# Mutating a minibinder against a putative signal transducing protein

The target was a putative signal transducing protein from Alphaproteobacteria.

Target sequence: MEELLRTNDVVALGYMSGLLDQAGILNMVADNQVSAIEGSIGAFPRRLMVAGDALAAARALLADAGMGEYLPELPD

Starting binder: SEETIERIRKGFREYFIENYDEAVKTMRRPAEKYPGNKVGKEWLSVLDNAKSKEEVIDFLVKVVAGVFIKSYLRMLQ

Co-folded model of the target and the binder:
Amino acid sequence: MEELLRTNDVVALGYMSGLLDQAGILNMVADNQVSAIEGSIGAFPRRLMVAGDALAAARALLADAGMGEYLPELPD
Amino acid sequence: SEETIERIRKGFREYFIENYDEAVKTMRRPAEKYPGNKVGKEWLSVLDNAKSKEEVIDFLVKVVAGVFIKSYLRMLQ
Repeated sequence: MEELLRTNDVVALGYMSGLLDQAGILNMVADNQVSAIEGSIGAFPRRLMVAGDALAAARALLADAGMGEYLPELPD
Repeated sequence: SEETIERIRKGFREYFIENYDEAVKTMRRPAEKYPGNKVGKEWLSVLDNAKSKEEVIDFLVKVVAGVFIKSYLRMLQ
């Protein structure tokens, strides 16, 4: 599993996970400890993870859906 | 495990209660800007047909906390 993006916007995270799910791209959130959820949902970025061989496809899908602002910039 | 799942749901519900206006703004913006996808259509339909804040919050818990619950359950395996 490789990091696709990280964001503290949990609503956007849910939306992007839903887009990946509909495309059949396996995804999960890495930093899901309950204590961090109960006190600090919007305070810390959460990592949305995908399989490394799906990274390029996931990025393209999210960019096409208007979520490009959440994607980390690729090096040249 | 079941207690952990309910703690996750409760945490997100409290978060969305406290941050309702901002959550709805984020829920609406991508779906309106890029309306051609099924996820966006579903999310806008919830907003358009909801009869109360509680219905919107219930949906947000389902779709957002659900991602965290899914991820938690995968870790147990």

However plausible they seem, all the structures and binding effects here were computed, and none was measured.

## Design 1: Ile8→Leu + Asn37→Val + Trp43→Ile

Ile8→Leu + Asn37→Val + Trp43→Ile scored below the starting binder, which remained the baseline. Binder Trp43 had lain across target Val11, Gly14 and Tyr15, whereas isoleucine reached only the tyrosine. Val37 gave up the asparagine's hydrogen bond to that same tyrosine, while Leu8 kept the old contacts. A glycine leaves room on a helix surface for a broad ring, so removing the tryptophan may have hurt, though its effect was not isolated.

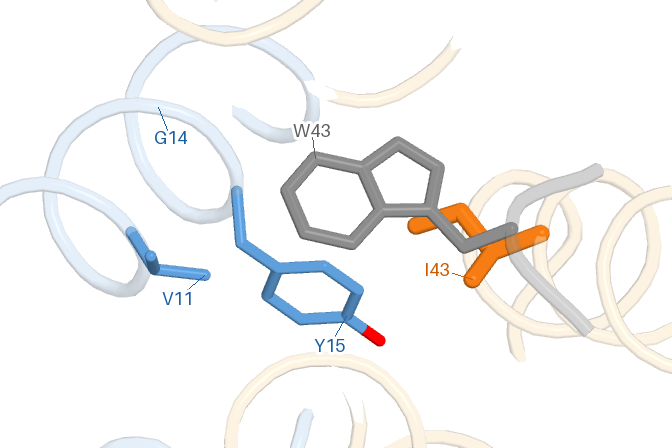
Trp43→Ile beside target Val11, Gly14 and Tyr15, with the old side chain gray, the new one orange and target residues blue. Here and below, any dashes link polar atoms that lie close in one sampled model; a bond that most other predictions lack is treated as absent in the text.

## Design 2: Arg7→Leu + Val64→Ile + Phe68→Tyr

The predicted effect of Arg7→Leu + Val64→Ile + Phe68→Tyr was negative. Binder Leu7 touched target Ile37 but could not replace the arginine's salt bridge to Glu38. Tyr68 gained a backbone hydrogen bond with target Asn32 while losing Ile37 and Arg46, and Ile64 extended from target Val10 to Val11 and Gly14. The losses may have outweighed these additions.

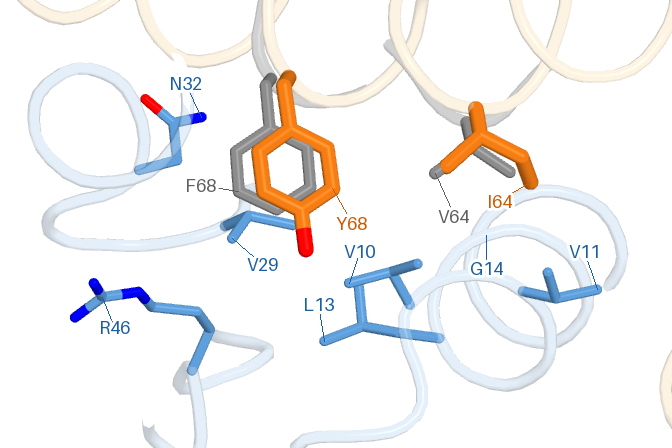
Phe68→Tyr and Val64→Ile with target Val10, Val11, Gly14, Val29, Asn32 and Arg46.

## Design 3: Thr4→Ile + Ala23→Val + Phe68→Tyr

Thr4→Ile + Ala23→Val + Phe68→Tyr ranked about level with the baseline and was not kept. Binder Ile4 met target Val34 just as threonine had, and this time Tyr68 held on to target Ile37 and Arg46. Val23 sat more fully against target Val11, but binder Phe16 and Leu60 lost touch with that residue, suggesting a trade of contacts with little net gain.

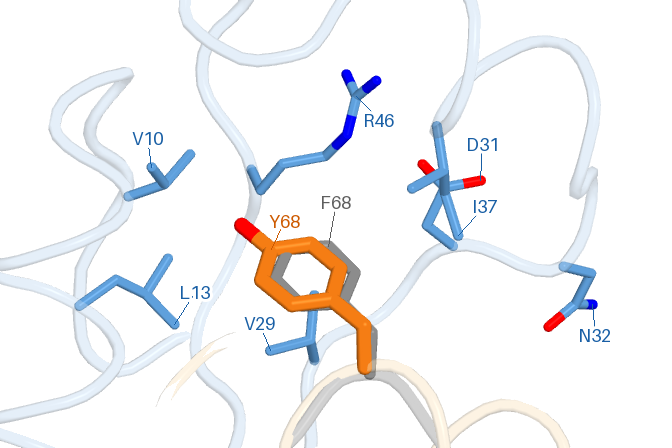
Phe68→Tyr among target Val29, Asn32, Ile37 and Arg46.

## Design 4: Arg7→Leu + Pro30→Leu + Tyr34→Asp

With Arg7→Leu + Pro30→Leu + Tyr34→Asp, the design was far less likely to bind, by the model. It could not be placed reliably on the target, so its new contacts were unknown. Leu7 ruled out the salt bridge to target Glu38, and Asp34 put a charge where a ring had rested on target Ala65 and Gly66. Either might have been costly, but no single mutation could be blamed.

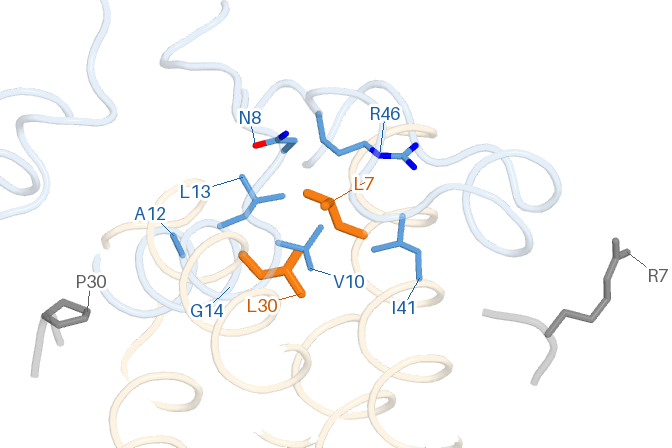
Arg7→Leu and Pro30→Leu overlaid on the earlier design's pose, with target Val10, Ala12, Ile41 and Arg46.

## Design 5: Tyr34→Asn + Asn37→Leu

Tyr34→Asn + Asn37→Leu had a roughly neutral predicted effect, leaving the baseline in place. In this binder loop, Asn34 stayed against target Ala65 and hydrogen-bonded to the backbone of Asp64. Leu37 lost the hydrogen bond to target Tyr15 but touched Ala65 as well as Leu19. The loop seemed to tolerate exchanging one polar contact for another.

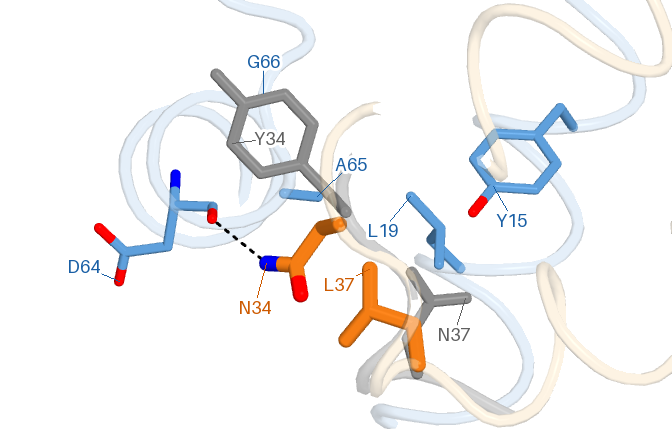
Asn37→Leu and Tyr34→Asn near target Tyr15, Leu19, Asp64 and Ala65.

## Design 6: Arg7→Lys + Phe12→Trp + Val67→Asn

Arg7→Lys + Phe12→Trp + Val67→Asn scored far below the baseline. Although still positive, binder Lys7 did not keep the salt bridge to target Glu38. The bulkier Trp12 lost target Ile37, as did binder Phe68. Asn67 hydrogen-bonded to target Ser17 but left Val29, which valine had covered. Poorer hydrophobic packing along both the binder's first and third helices was a likely cause.

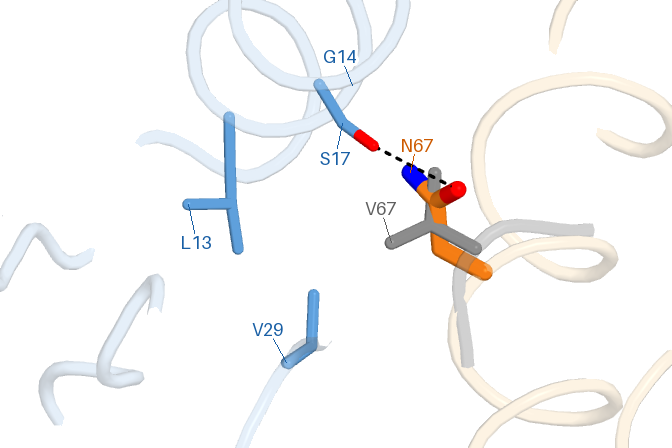
Val67→Asn beside target Leu13, Gly14, Ser17 and Val29.

## Design 7: Pro30→Leu

With Pro30→Leu alone, the design was predicted to bind more tightly, and it became the baseline. The proline, in the binder's first helix, had touched target Tyr15 and Met67. Leucine kept those and also reached Val11, Ala12 and Tyr70, apparently filling a hydrophobic hollow between target helices. It also restored the backbone NH that proline lacks, which may have steadied the helix. The drop in design 4 therefore probably came from the accompanying mutations or from the combination.

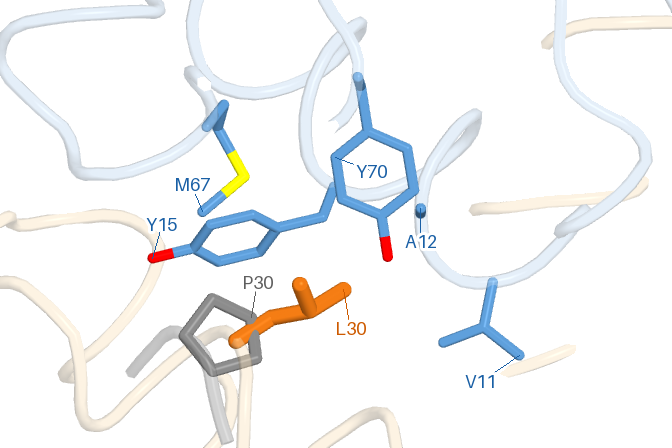
Pro30→Leu among target Val11, Ala12, Tyr15, Met67 and Tyr70.

## Design 8: Phe12→Met + Met75→Trp

Phe12→Met + Met75→Trp ranked lower than the new baseline. Binder Phe12 had spanned target Val10 and Ile41, but methionine kept only Ile41. Near the binder's C terminus, Met75 had rested on target Met28, while tryptophan found no lasting partner. Both replacements were hydrophobic, so side-chain shape probably mattered at one or both sites.

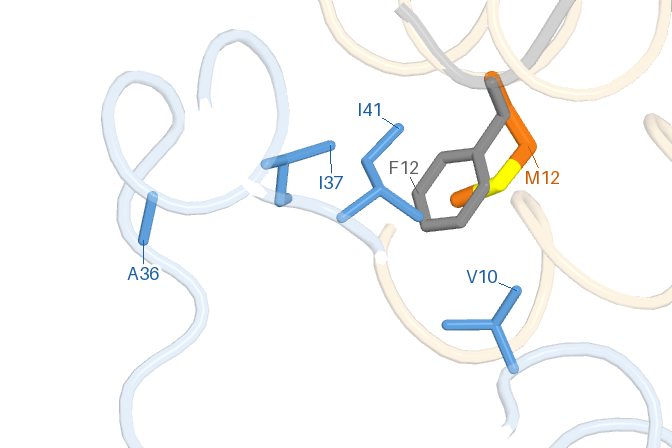
Phe12→Met with target Val10, Ile37 and Ile41.

## Design 9: Lys38→Arg + Ser71→Asn

The design carrying Lys38→Arg + Ser71→Asn was predicted to bind more weakly. Binder Arg38 still touched target Gln22, and Asn71 reproduced serine's contacts with target Met28 and Val29, including the hydrogen bond to the Val29 backbone. Small gains and losses appeared elsewhere, but the contacts did not explain the drop.

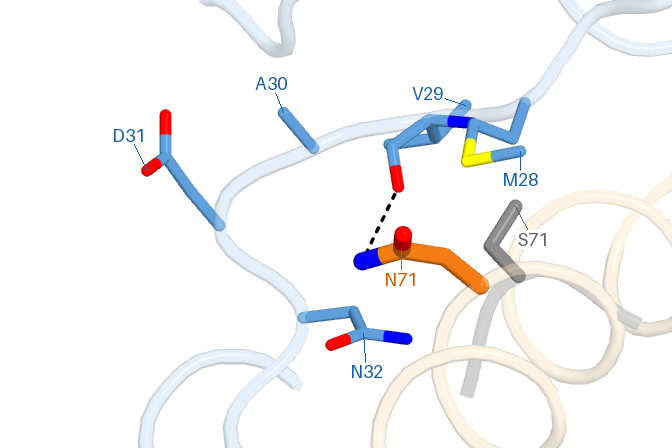
Ser71→Asn beside target Met28, Val29 and Asn32.

## Design 10: Tyr34→Ala + Gly40→Ser + Lys70→Arg

Tyr34→Ala + Gly40→Ser + Lys70→Arg scored above the baseline, and all three mutations were carried forward. Binder Gly40 had only grazed target Tyr15, whereas serine hydrogen-bonded to it. Arg70 preserved lysine's salt bridge to target Asp21 and its hydrogen bonds to Ser17 and Asn27, and Ala34 still reached target Ala65 without a ring. The new hydrogen bond and the removal of a flexible glycine from the second helix were plausible benefits, but none of these mutations was tested alone.

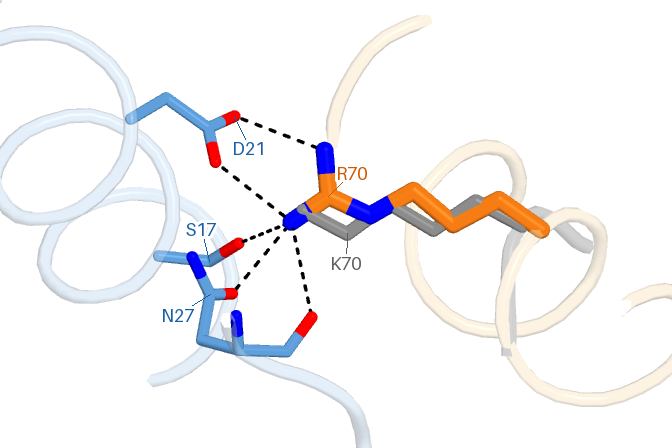
Lys70→Arg with target Ser17, Asp21 and Asn27.

## Design 11: Ala23→Ser + Ser52→Thr + Arg74→Leu

The ranking hardly moved with Ala23→Ser + Ser52→Thr + Arg74→Leu, so the baseline stayed. Binder residue 23 only skimmed target Val11 before and after, and loop residue 52 remained outside the interface. Leu74 gave up the arginine's contact with target Met28, which suggested that this contact contributed little.

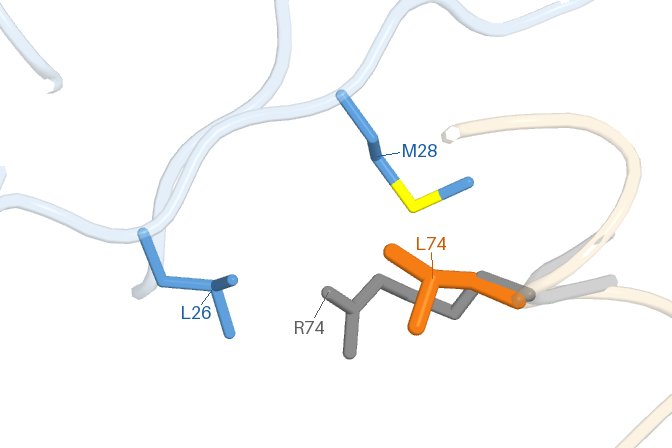
Arg74→Leu near target Leu26 and Met28.

## Design 12: Leu30→Met + Ser40→Trp + Phe68→Tyr

For Leu30→Met + Ser40→Trp + Phe68→Tyr, the predicted effect was strongly negative. Binder Met30 kept most of leucine's partners but missed target Val11. Trp40 made only glancing contact with target Tyr15, which lost its hydrogen bonds to binder positions 40 and 37. Tyr68 lost target Leu13, though the same mutation had been tolerated in design 3. Disruption around target Tyr15 by the large tryptophan was a reasonable, unproven explanation.

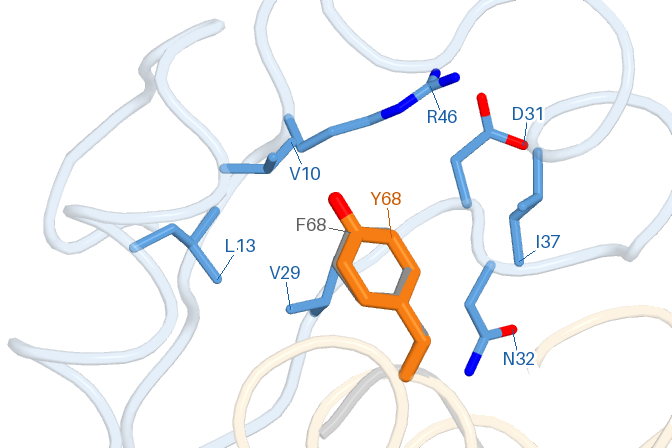
Phe68→Tyr with target Leu13, Val29, Asn32, Ile37 and Arg46.

## Design 13: Gly11→Met + Tyr15→Met + Ala31→Trp

Gly11→Met + Tyr15→Met + Ala31→Trp ranked far lower than the baseline. Binder Met11 gained contacts with target Ile37, Glu38 and Ile41, and Met15 touched target Val10 and Ile41 as the binder's tyrosine had. Trp31 did not settle against the target. Meanwhile, binder Phe12, Leu30 and Asn37 lost target Ile37, Tyr70 and Leu19, respectively. The added bulk may have displaced side chains that already fitted well.

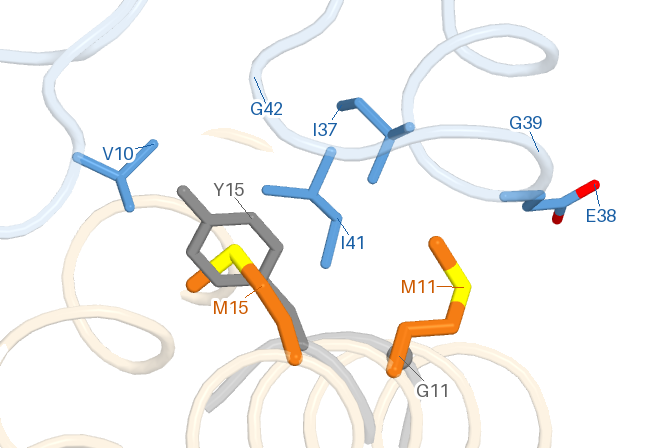
Tyr15→Met and Gly11→Met beside target Val10, Ile37, Glu38 and Ile41.

## Design 14: Val64→Leu

Val64→Leu made the design less likely to bind, by the model. In the binder's third helix, leucine kept valine's contact with target Val10 and added Gly14. However, binder Phe16 and Leu60 came away from target Val11, and Phe68 from target Leu13. As this was the only mutation, the longer side chain seemed to have upset the packing around it.

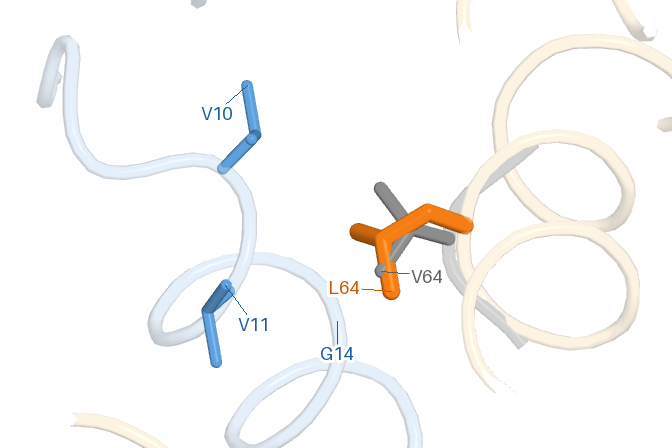
Val64→Leu with target Val10, Val11 and Gly14.

## Design 15: Val67→Thr

Val67→Thr scored about the same as the baseline and was not adopted. Valine had sat against target Ser17 and Val29, while threonine only brushed them, and binder Arg70 lost its hydrogen bonds to target Ser17 and Asn27. These losses did not account for a level result, although threonine's valine-like shape may have made it tolerable.

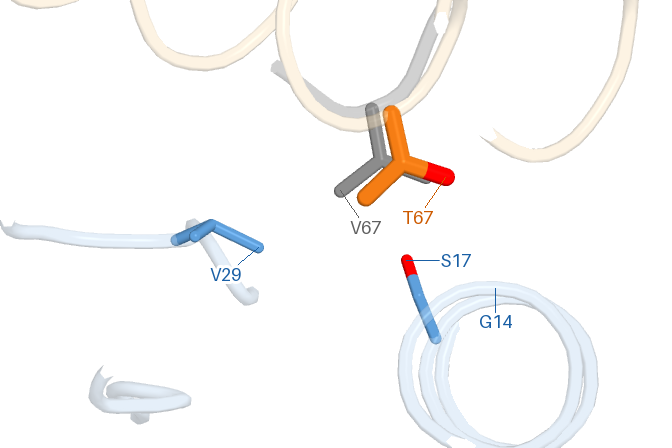
Val67→Thr near target Gly14, Ser17 and Val29.

## Design 16: Ala23→Thr + Lys33→Gln + Val64→Leu

Weaker binding was predicted for Ala23→Thr + Lys33→Gln + Val64→Leu. Binder Gln33 kept a hydrogen bond to the backbone of target Gly66, but lost lysine's salt bridge to Glu69 and its contact with Met67. Thr23 and Leu64 both met target Val11, yet binder Phe16 lost it, and positions 12, 16 and 64 all lost target Val10. Given design 14, Leu64 probably contributed, with the missing charge perhaps adding to the cost.

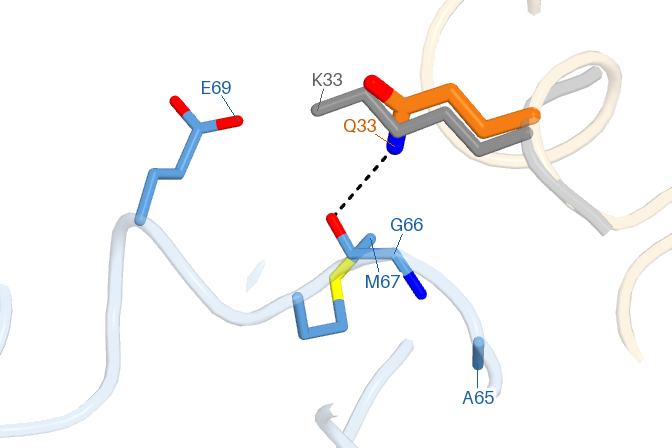
Lys33→Gln beside target Gly66, Met67 and Glu69.

## Design 17: Arg7→Glu

Arg7→Glu left predicted binding essentially unchanged and was not kept. Binder Arg7 had touched target Val34 and formed a salt bridge with Glu38, whereas glutamate had no persistent partner. Exposed salt bridges often contribute little because water competes for the charges. This one appeared dispensable, which cast suspicion on the other mutations in designs 2, 4 and 6.

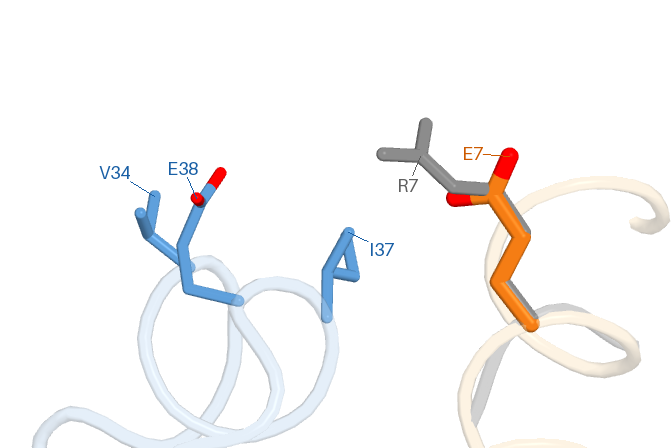
Arg7→Glu near target Val34, Ile37 and Glu38.

## Design 18: Ile5→Pro + Gly11→Ala

The predicted effect of Ile5→Pro + Gly11→Ala was positive, and both mutations were kept. Binder position 5 stayed off the interface. Gly11 had been just within reach of target Ile41, while alanine rested against Glu38; elsewhere, binder Phe68 lost target Asn32. Alanine favors a helix more than glycine does and adds little bulk, and proline is often tolerated near a helix's start. Ala11 thus offered the simpler explanation, but the two effects were not separated.

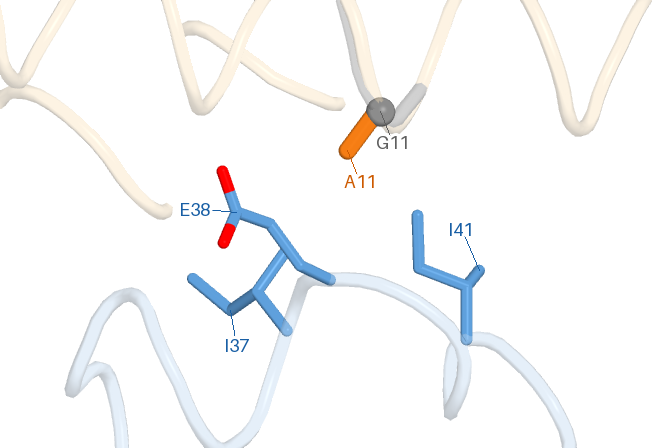
Gly11→Ala with target Ile37, Glu38 and Ile41.

## The final design and what the predictions favored

Design 18 was the best overall and ranked far higher than the starting binder. It carried Ile5→Pro + Gly11→Ala + Pro30→Leu + Tyr34→Ala + Gly40→Ser + Lys70→Arg, and its interface was predicted with confidence.

Final binder: SEETPERIRKAFREYFIENYDEAVKTMRRLAEKAPGNKVSKEWLSVLDNAKSKEEVIDFLVKVVAGVFIRSYLRMLQ

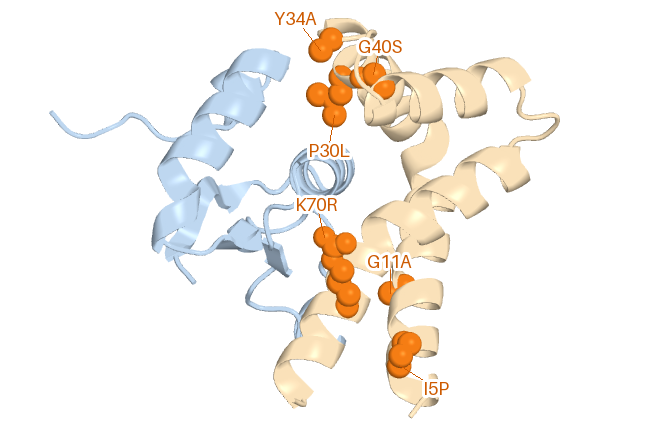
The whole final complex, with the target pale blue, the binder pale orange and side chains that differ from the start as orange spheres.

The predictions favored a closely fitted hydrophobic interface. On the binder, aromatic Phe12, Tyr15, Phe16 and Phe68 covered the target surface formed by Val10, Val11, Val29, Ile37 and Ile41. Binder Trp43 lay over target Gly14 and Tyr15, and compact valines suited positions 64 and 67. The clearest single preference was for leucine at binder position 30, among target Val11, Ala12, Tyr15, Met67 and Tyr70.

Around that core, the favored design used small polar side chains: binder Asn37 and Ser40 hydrogen-bonded to target Tyr15, and Ser71 to the backbone of target Val29. Positive residues met the target's acids, with binder Arg29 and Lys33 facing Glu69 and binder Arg70 facing Asp21. The binder's arginines at 7 and 74 appeared replaceable.

By these predictions, the clearest thing to avoid was leucine at binder position 64. Tryptophan at 12, 31, 40 or 75, methionine at 11, asparagine at 67 or 71, and loss of the ring at 12, 15 or 43 also appeared in lower-ranked designs, though always alongside other mutations. Larger side chains tended to be favored where they filled available space and left the neighboring contacts largely intact.